Side-chain swaps in a minibinder for a winged-helix protein from Priestia flexa

The target, a winged-helix domain-containing protein from Priestia flexa (possibly one domain of it): MDELILLKGIYALTRQGVTPSRKRLVEFAEASHTPLSEQQVRHRLEMLEEKGLVMKQKGRGGTKLTRKGYVAAEKLKLSLS

The starting minibinder, 69 residues long: DNPRLSRVLSSLILFLDLFGDETTAVKSIRAIAKRYGISTAEVVSRMRKKVPDDPKMQAMLDRIAKRLQ

This is the structural model for those sequences.
């Protein structure tokens, strides 16, 4: 599911100390066998925000996981092992 | 030489390192090889070069390379 790939991408990039920009999420999605355009990434990020899993940061801060988002991403990490 | 390919492979390494999903990685390597016009062996070779001192990742890549045969 496209939203789950983006949640994983935000989690992974954040752990590396890298800002989860739309361009980086496009590249992560391609690497995860789920290629998305920048517009598809934007739409999916809005849906994740509506679900309370992510939030937009001002300026060039990119997208941040909420506490709920971190819990969900941790469950995805465990379920894919 | 290809900056997009290099960044995509770095993202794949990150995906593998954190999620360990070797089945998806095999699919991704096939798609990347096709998209960028190189062999799956060449894709794996480039990935190995990005993580020269990571024996856990090299072991994962060994298993993936076997699946690609």
């Amino acid at each position: 599911m496209d939203e789950l790939i983006l949640l994983k991408g935000i989690y992974a990039l954040t752990r590396q100390g890298v800002t989860p920009s739309r361009k980086r999420l496009v590249e992560f999605a391609e690497a995860s066998h789920t290629p998305l355009s920048e517009q598809q990434v934007r739409h999916r990020l809005e849906m994740l925000e509506e679900k309370g899993l992510v939030m937009k940061q001002k300026g060039r801060g990119g997208t941040k996981l909420t506490r709920k988002g971190y819990v969900a991403a941790e469950k995805l990490k465990l379920s894919l092992s | 030489d290809n900056p997009r390919l290099s960044r995509v492979l770095s993202s794949l390494i990150l995906f593998l390192d954190l999620f360990g999903d070797e089945t998806t990685a095999v699919k991704s390597i096939r798609a990347i090889a096709k998209r960028y016009g190189i062999s799956t062996a060449e894709v794996v070779s480039r990935m190995r070069k990005k993580v020269p001192d990571d024996p856990k990742m090299q072991a994962m890549l060994d298993r993936i390379a076997k699946r690609l045969q």

The site was mostly helical. A largely nonpolar patch, including target A12, F28 and A31, was bordered by the acidic E27 and E30 and the basic K8, R15 and K77. Helix 1 of the binder lay across this surface, while helix 2 met target E30 to H33. All structures and binding outcomes here were computed, and none was measured by experiment. Each mutant was compared with the parent sequence, meaning the best design at that point.

1. Introduced into the binder, L12I and R35M gave a predicted affinity that was severely compromised. Binder L12 had rested on target A31, and R35 had formed a salt bridge with target E30. Methionine cannot pair charges, and isoleucine branches closer to the backbone than leucine. The mutant could not be placed reliably on the target, and either swap may have been responsible.

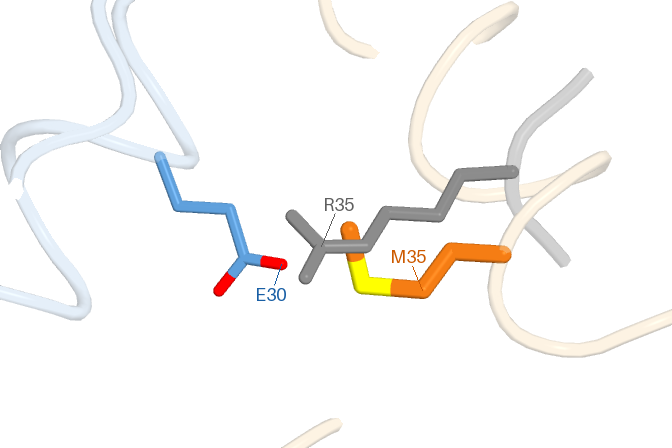
The R35M swap beside target E30; in all close-ups the old side chain is gray, the new one orange and target residues blue. Throughout, dashed lines are the polar contacts of just the one model drawn; the text follows the consensus of the predictions, so the two can differ.

2. In our computational screen, F15L was predicted to leave binding essentially unchanged. Leucine kept the contact with target F28 and exchanged target S32 for A31, while binder L12 and T24 lost their contacts. An aromatic ring therefore seemed dispensable here, but the parent sequence was retained.

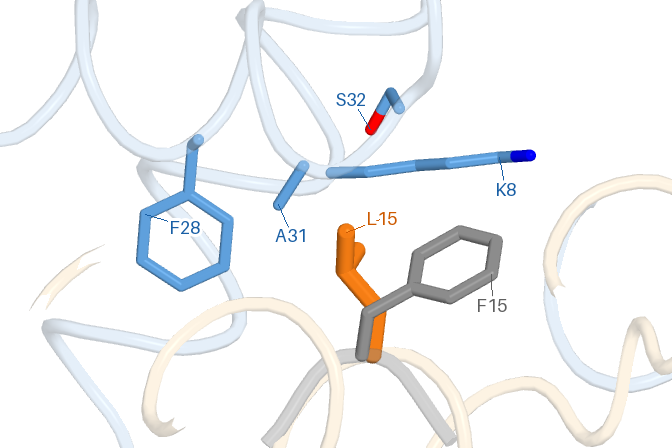
The F15L swap with target K8, F28, A31 and S32.

3. Our reading of S11M, F15L and K27Y was a probable large gain in affinity. Binder S11 had reached only target F28, whereas methionine also met L13, R24 and E27. Binder L15 still lay against target F28 and S32, and Y27 against target H33, although binder L12 lost target A31. The long, flexible methionine plausibly filled space that serine had left empty, but it was not tested alone. All three swaps entered the parent sequence.

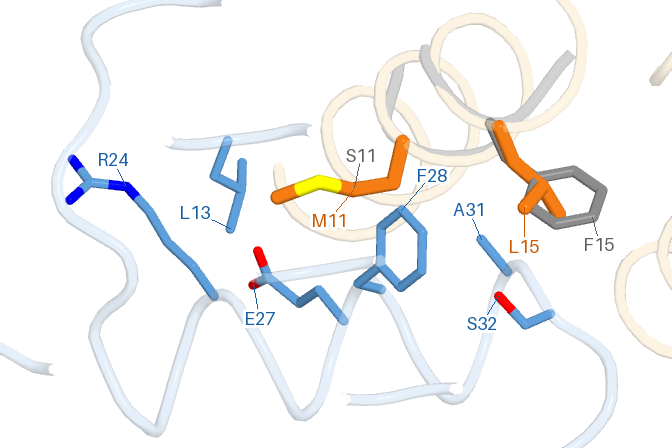
The S11M and F15L swaps with target L13, R24, E27, F28, A31 and S32.

4. Placed in the binder, R7D gave a sharply reduced predicted affinity. The arginine in helix 1 had lain along target E27 and formed a salt bridge with it. No trustworthy complex emerged with aspartate, presumably because a short acidic side chain both removed that attraction and faced the glutamate with a like charge.

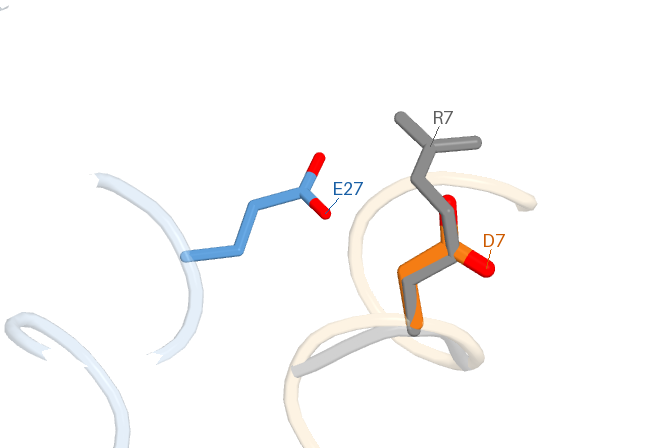
The R7D swap near target E27, with the mutant overlaid on the parent's pose.

5. In the screen, L12W and L14I were predicted to weaken binding greatly. Binder L12 had only grazed target A31, while L14 sat against target A12 and Q16. The mutant's position on the target was uncertain. Tryptophan may have been too bulky, or isoleucine the wrong shape, and the pair did not distinguish these possibilities.

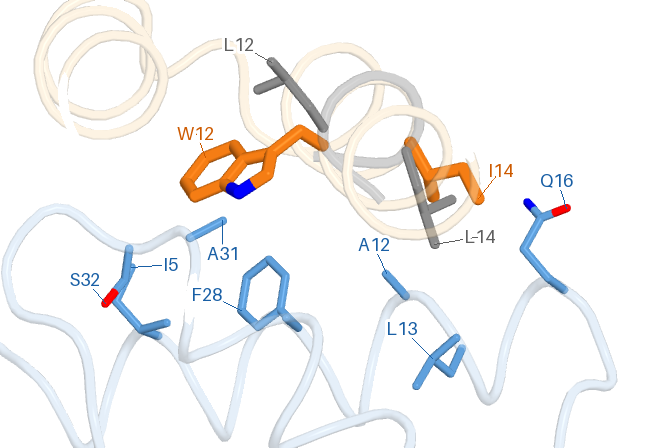
The L14I and L12W swaps with target I5, A12, L13, Q16, F28, A31 and S32.

6. For M11I, L18Q and R35N, the models pointed to a large loss in affinity. The shorter isoleucine gave up target L13 and R24, keeping E27 and F28 and adding A31. Binder N35 lost the salt bridge to target E30, and binder T24 and S28 also lost contacts. Binder Q18 gained a hydrogen bond to target R15, which apparently could not offset the reduced reach and lost charge elsewhere.

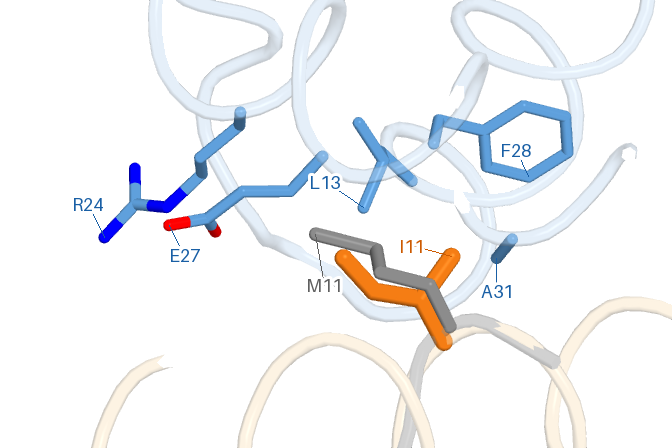
The M11I swap with target L13, R24, E27, F28 and A31.

7. Introduced together, F19Y and R35K gave an improved predicted affinity. At the end of helix 1, tyrosine stayed against target K8 and K77, relinquished Y11 and L80, and hydrogen-bonded to the K8 backbone. Binder L18 picked up target Y11 and K77, and K35 preserved the salt bridge to target E30. The new hydrogen bond may have helped, but neither swap was isolated. Both were carried forward.

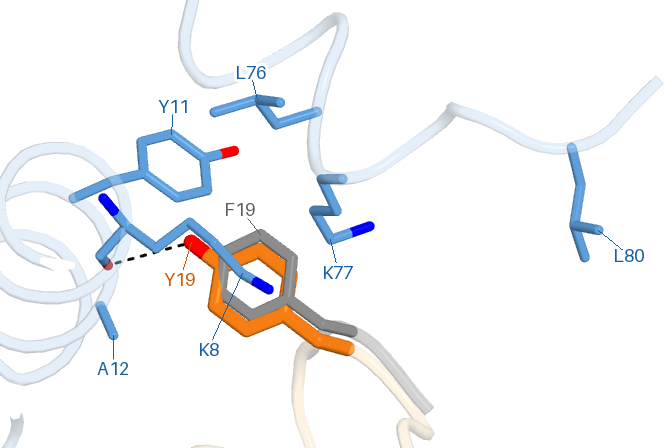
The F19Y swap with target K8, Y11, A12, L76, K77 and L80.

8. Computationally, R7T, M11D and L18A were expected to weaken binding severely. The swaps removed binder R7's charge beside target E27, put an acid where M11 had met target L13 and F28, and trimmed the side chain covering target Y11, A12, R15 and K77. No dependable binding arrangement was found, and any of these changes could have contributed.

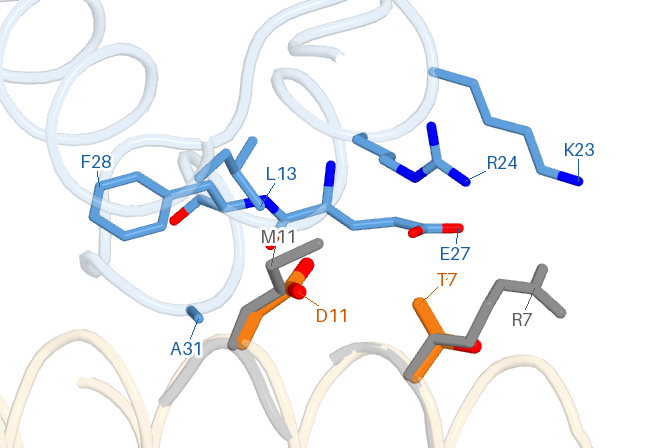
The M11D and R7T swaps with target L13, K23, R24, E27, F28 and A31, with the mutant overlaid on the parent's pose.

9. We read L15F and Y19F as probably making no real difference to affinity. Binder F15 touched target F28 and S32, as leucine had. Binder F19 lost the hydrogen bond to target K8 but regained L80, while binder L18 lost target Y11 and K77. This cast doubt on the hydrogen bond as the source of the gain in mutant 7. The parent sequence kept L15 and Y19.

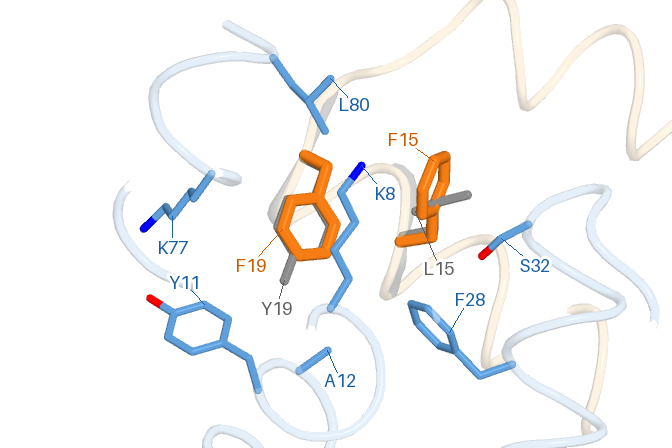
The Y19F and L15F swaps with target K8, Y11, A12, F28, S32, K77 and L80.

10. Introduced into helix 1, V8H gave a compromised predicted affinity. Valine had nestled against target E27, E30 and A31, and histidine kept only E30 and A31. Binder R4 also lost its salt bridge to target E30, and binder R7 no longer lay against target E27. The larger, polar ring seemed to disturb its charged neighbors.

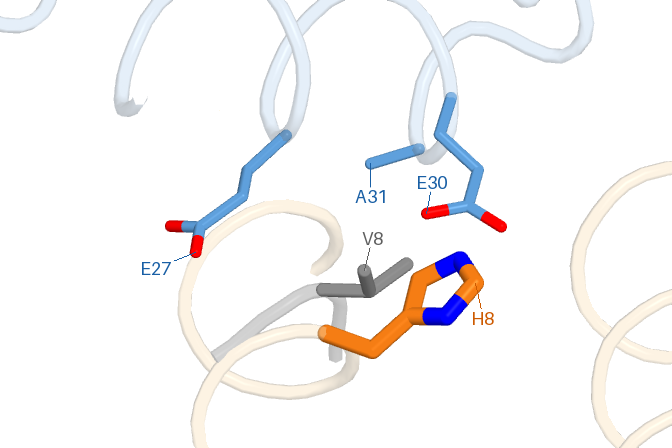
The V8H swap with target E27, E30 and A31.

11. In our screen, L14Y and K35F were predicted to weaken binding drastically, and the complex could not be modelled with confidence. Tyrosine may have crowded target A12 and Q16, where leucine had fitted. Phenylalanine could not replace lysine's salt bridge to target E30. As in mutants 1 and 6, the loss of this charge came with other changes, so its share was unknown.

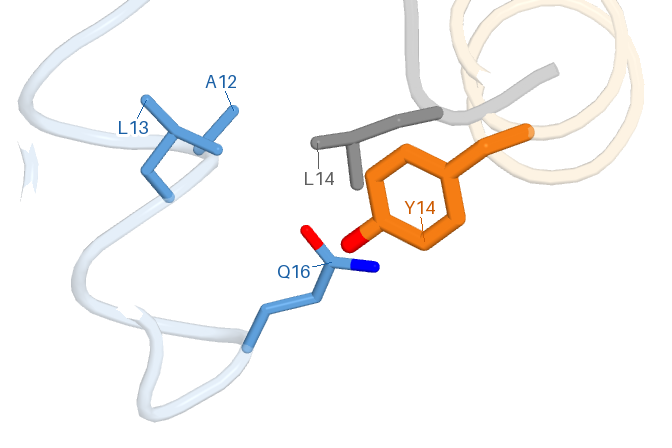
The L14Y swap with target A12, L13 and Q16.

12. Our assessment of Y27Q was that affinity probably stayed about the same. Glutamine in helix 2 touched target H33, as tyrosine and the original lysine had. This tolerance suggested that the tyrosine ring had contributed little to mutant 3, leaving M11 the likeliest source of that gain. The swap was not adopted.

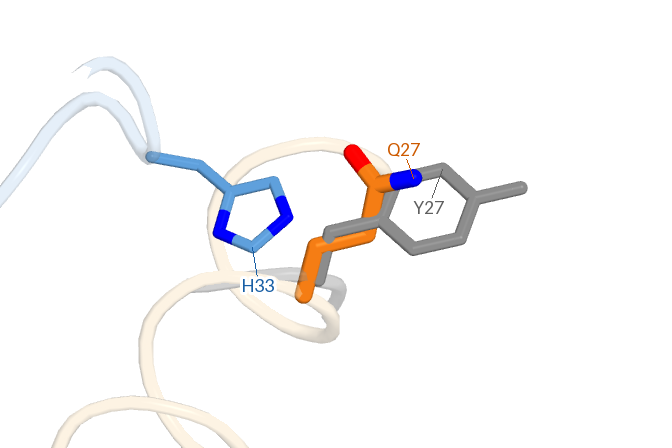
The Y27Q swap beside target H33.

13. Placed in the binder, L18E gave a higher predicted affinity. Glutamate kept leucine's contacts with target Y11, A12 and R15, and added salt bridges to R15 and K77 and a backbone hydrogen bond with K77. Binder L14 gained target F28, while binder L15 lost target S32. Glutamate probably suited this basic edge because it supplied a complementary charge while retaining enough length to cover the surface. E18 joined the parent sequence.

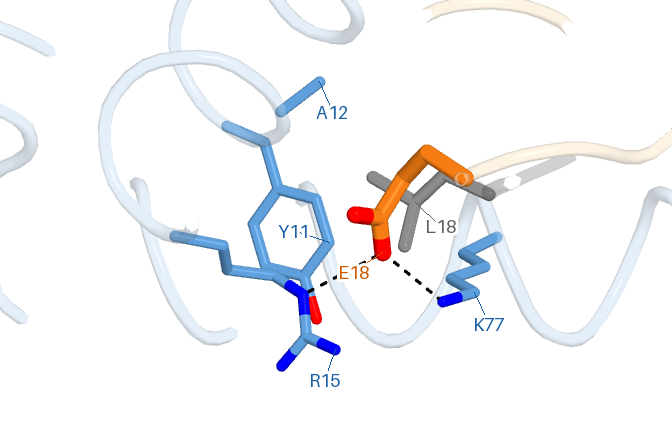
The L18E swap with target Y11, A12, R15 and K77.

14. In the screen, D17N was predicted to have little effect on binding. Aspartate and asparagine both merely brushed target Q16, so the charge at this peripheral position of helix 1 appeared unimportant. The parent sequence kept D17.

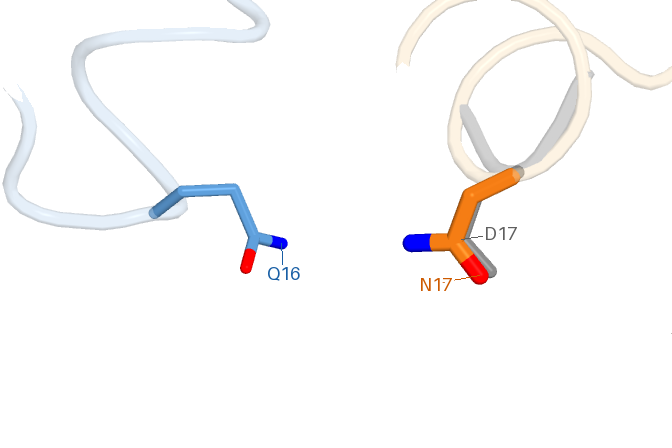
The D17N swap beside target Q16.

15. Our reading of L12M, L15F and E18R was a probable steep loss in affinity. Binder M12 still met target A31, and F15 added target S32 to F28, although binder L14 lost target F28. Binder R18 kept glutamate's contacts with target Y11, A12 and R15 but set a positive charge near R15 and K77 in place of the salt bridges. With phenylalanine already tolerated at position 15, this reversal was the leading suspect, though M12 could not be excluded.

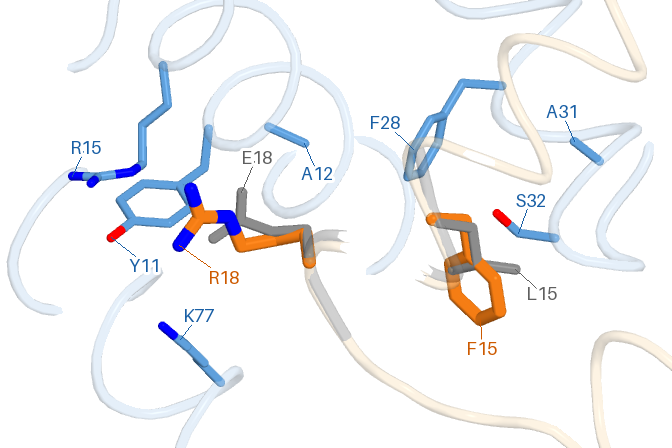
The E18R and L15F swaps with target Y11, A12, R15, F28, A31, S32 and K77.

16. Introduced together, V8Q, L12V and L14F gave a much poorer predicted affinity. Binder V8 and L12 had shared target A31, and L14 had fitted among target A12, L13, Q16 and F28. The mutant had no well-defined placement. Changing size, shape and polarity at once may have spoiled the fit of this nonpolar face.

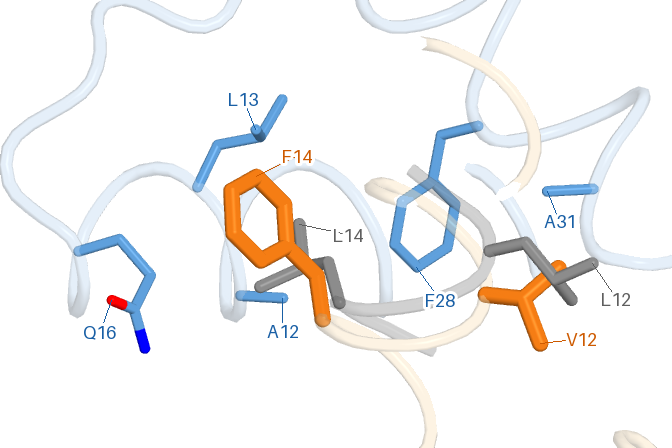
The L14F and L12V swaps with target A12, L13, Q16, F28 and A31.

17. In our computational screen, R7K, L15V and S28A were predicted to weaken binding substantially. Binder K7 touched target E27 without forming arginine's salt bridge, and V15 still met target F28. Lacking a hydroxyl, binder A28 lost serine's hydrogen bonds to the backbone of target A31 and H33. Binder M11 gained target A31, while V8 lost it and E18 lost target Y11. The missing polar bonds offered a plausible explanation, although no swap was isolated.

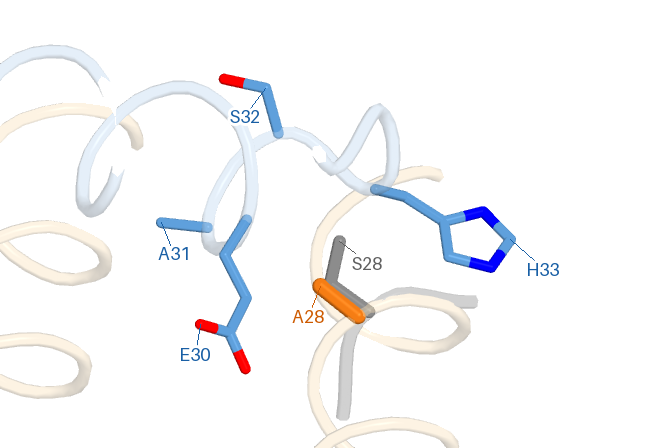
The S28A swap with target E30, A31, S32 and H33.

18. For E18N and T24M, the models indicated a large drop in affinity. The short, neutral asparagine reached only target A12, forfeiting the salt bridges to R15 and K77. Binder M24 touched target S32 as threonine had. Binder L15 regained target S32, but L12 and L14 lost contacts. The change at position 18 seemed the likelier cause, although M24 was never tested separately.

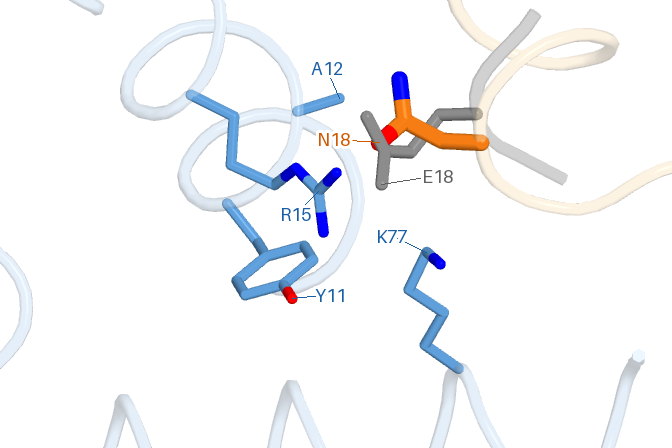
The E18N swap with target Y11, A12, R15 and K77.

19. Introduced into the binder, R4A, L15V and S28Q gave a severely compromised predicted affinity, with no reliable model of the complex. Alanine could not maintain binder R4's salt bridge to target E30, and valine offered less surface to target F28. Glutamine may have been too long for serine's place against the backbone of target A31 and H33. Their separate effects remained unresolved.

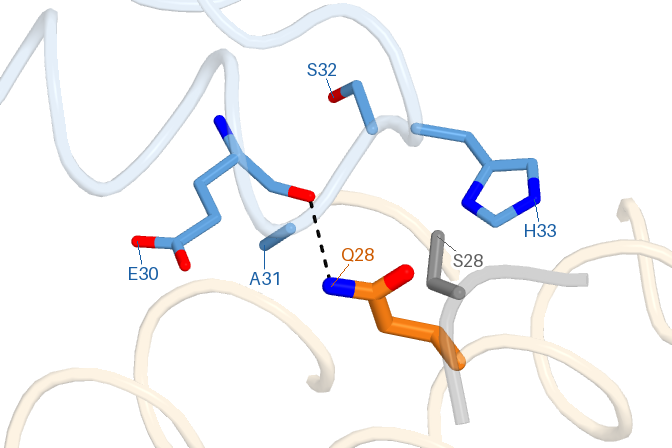
The S28Q swap with target E30, A31, S32 and H33.

The best design overall was mutant 13, which differed from the start by S11M, F15L, L18E, F19Y, K27Y and R35K. Its interface was modelled with confidence, and it was predicted to bind far better than the starting design.

Its sequence: DNPRLSRVLSMLILLLDEYGDETTAVYSIRAIAKKYGISTAEVVSRMRKKVPDDPKMQAMLDRIAKRLQ

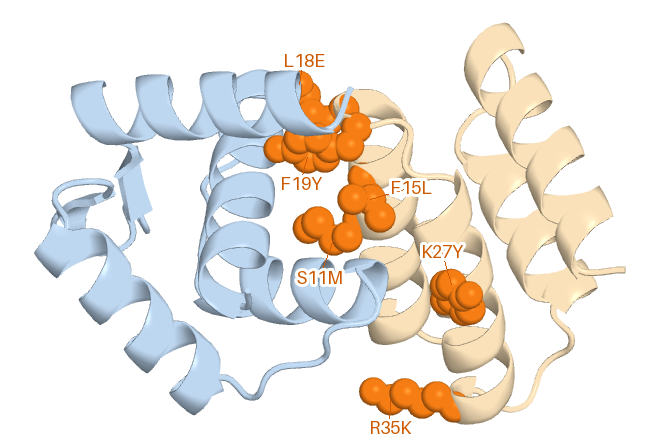
The whole final complex, with the target pale blue, the binder pale orange and side chains that differ from the start as orange spheres.

The predictions favored a closely fitted nonpolar face on helix 1, with complementary charges on either side. At its center they favored methionine at binder position 11, reaching target L13 and F28, with valine at 8 and leucines at 12 and 14. Leucine or phenylalanine served at 15, and tyrosine or phenylalanine at 19. Histidine at 8 was unfavorable, as was every mutant altering 12 or 14, although those always carried other swaps.

Toward the acidic edge, the models favored binder R7 against target E27, with R4 and a lysine or arginine at 35 against target E30, which binder Y36 also hydrogen-bonded. Toward the basic edge, they favored glutamate at 18 between target R15 and K77. In helix 2, the small hydroxyl side chain of S28 suited the backbone of target A31 and H33, whereas binder positions 17 and 27 tolerated the swaps tried. The predictions argued against an acid at 7 and, less directly because the swaps were combined, against a base or a short side chain at 18, a neutral residue at 35, and replacement of M11 or S28.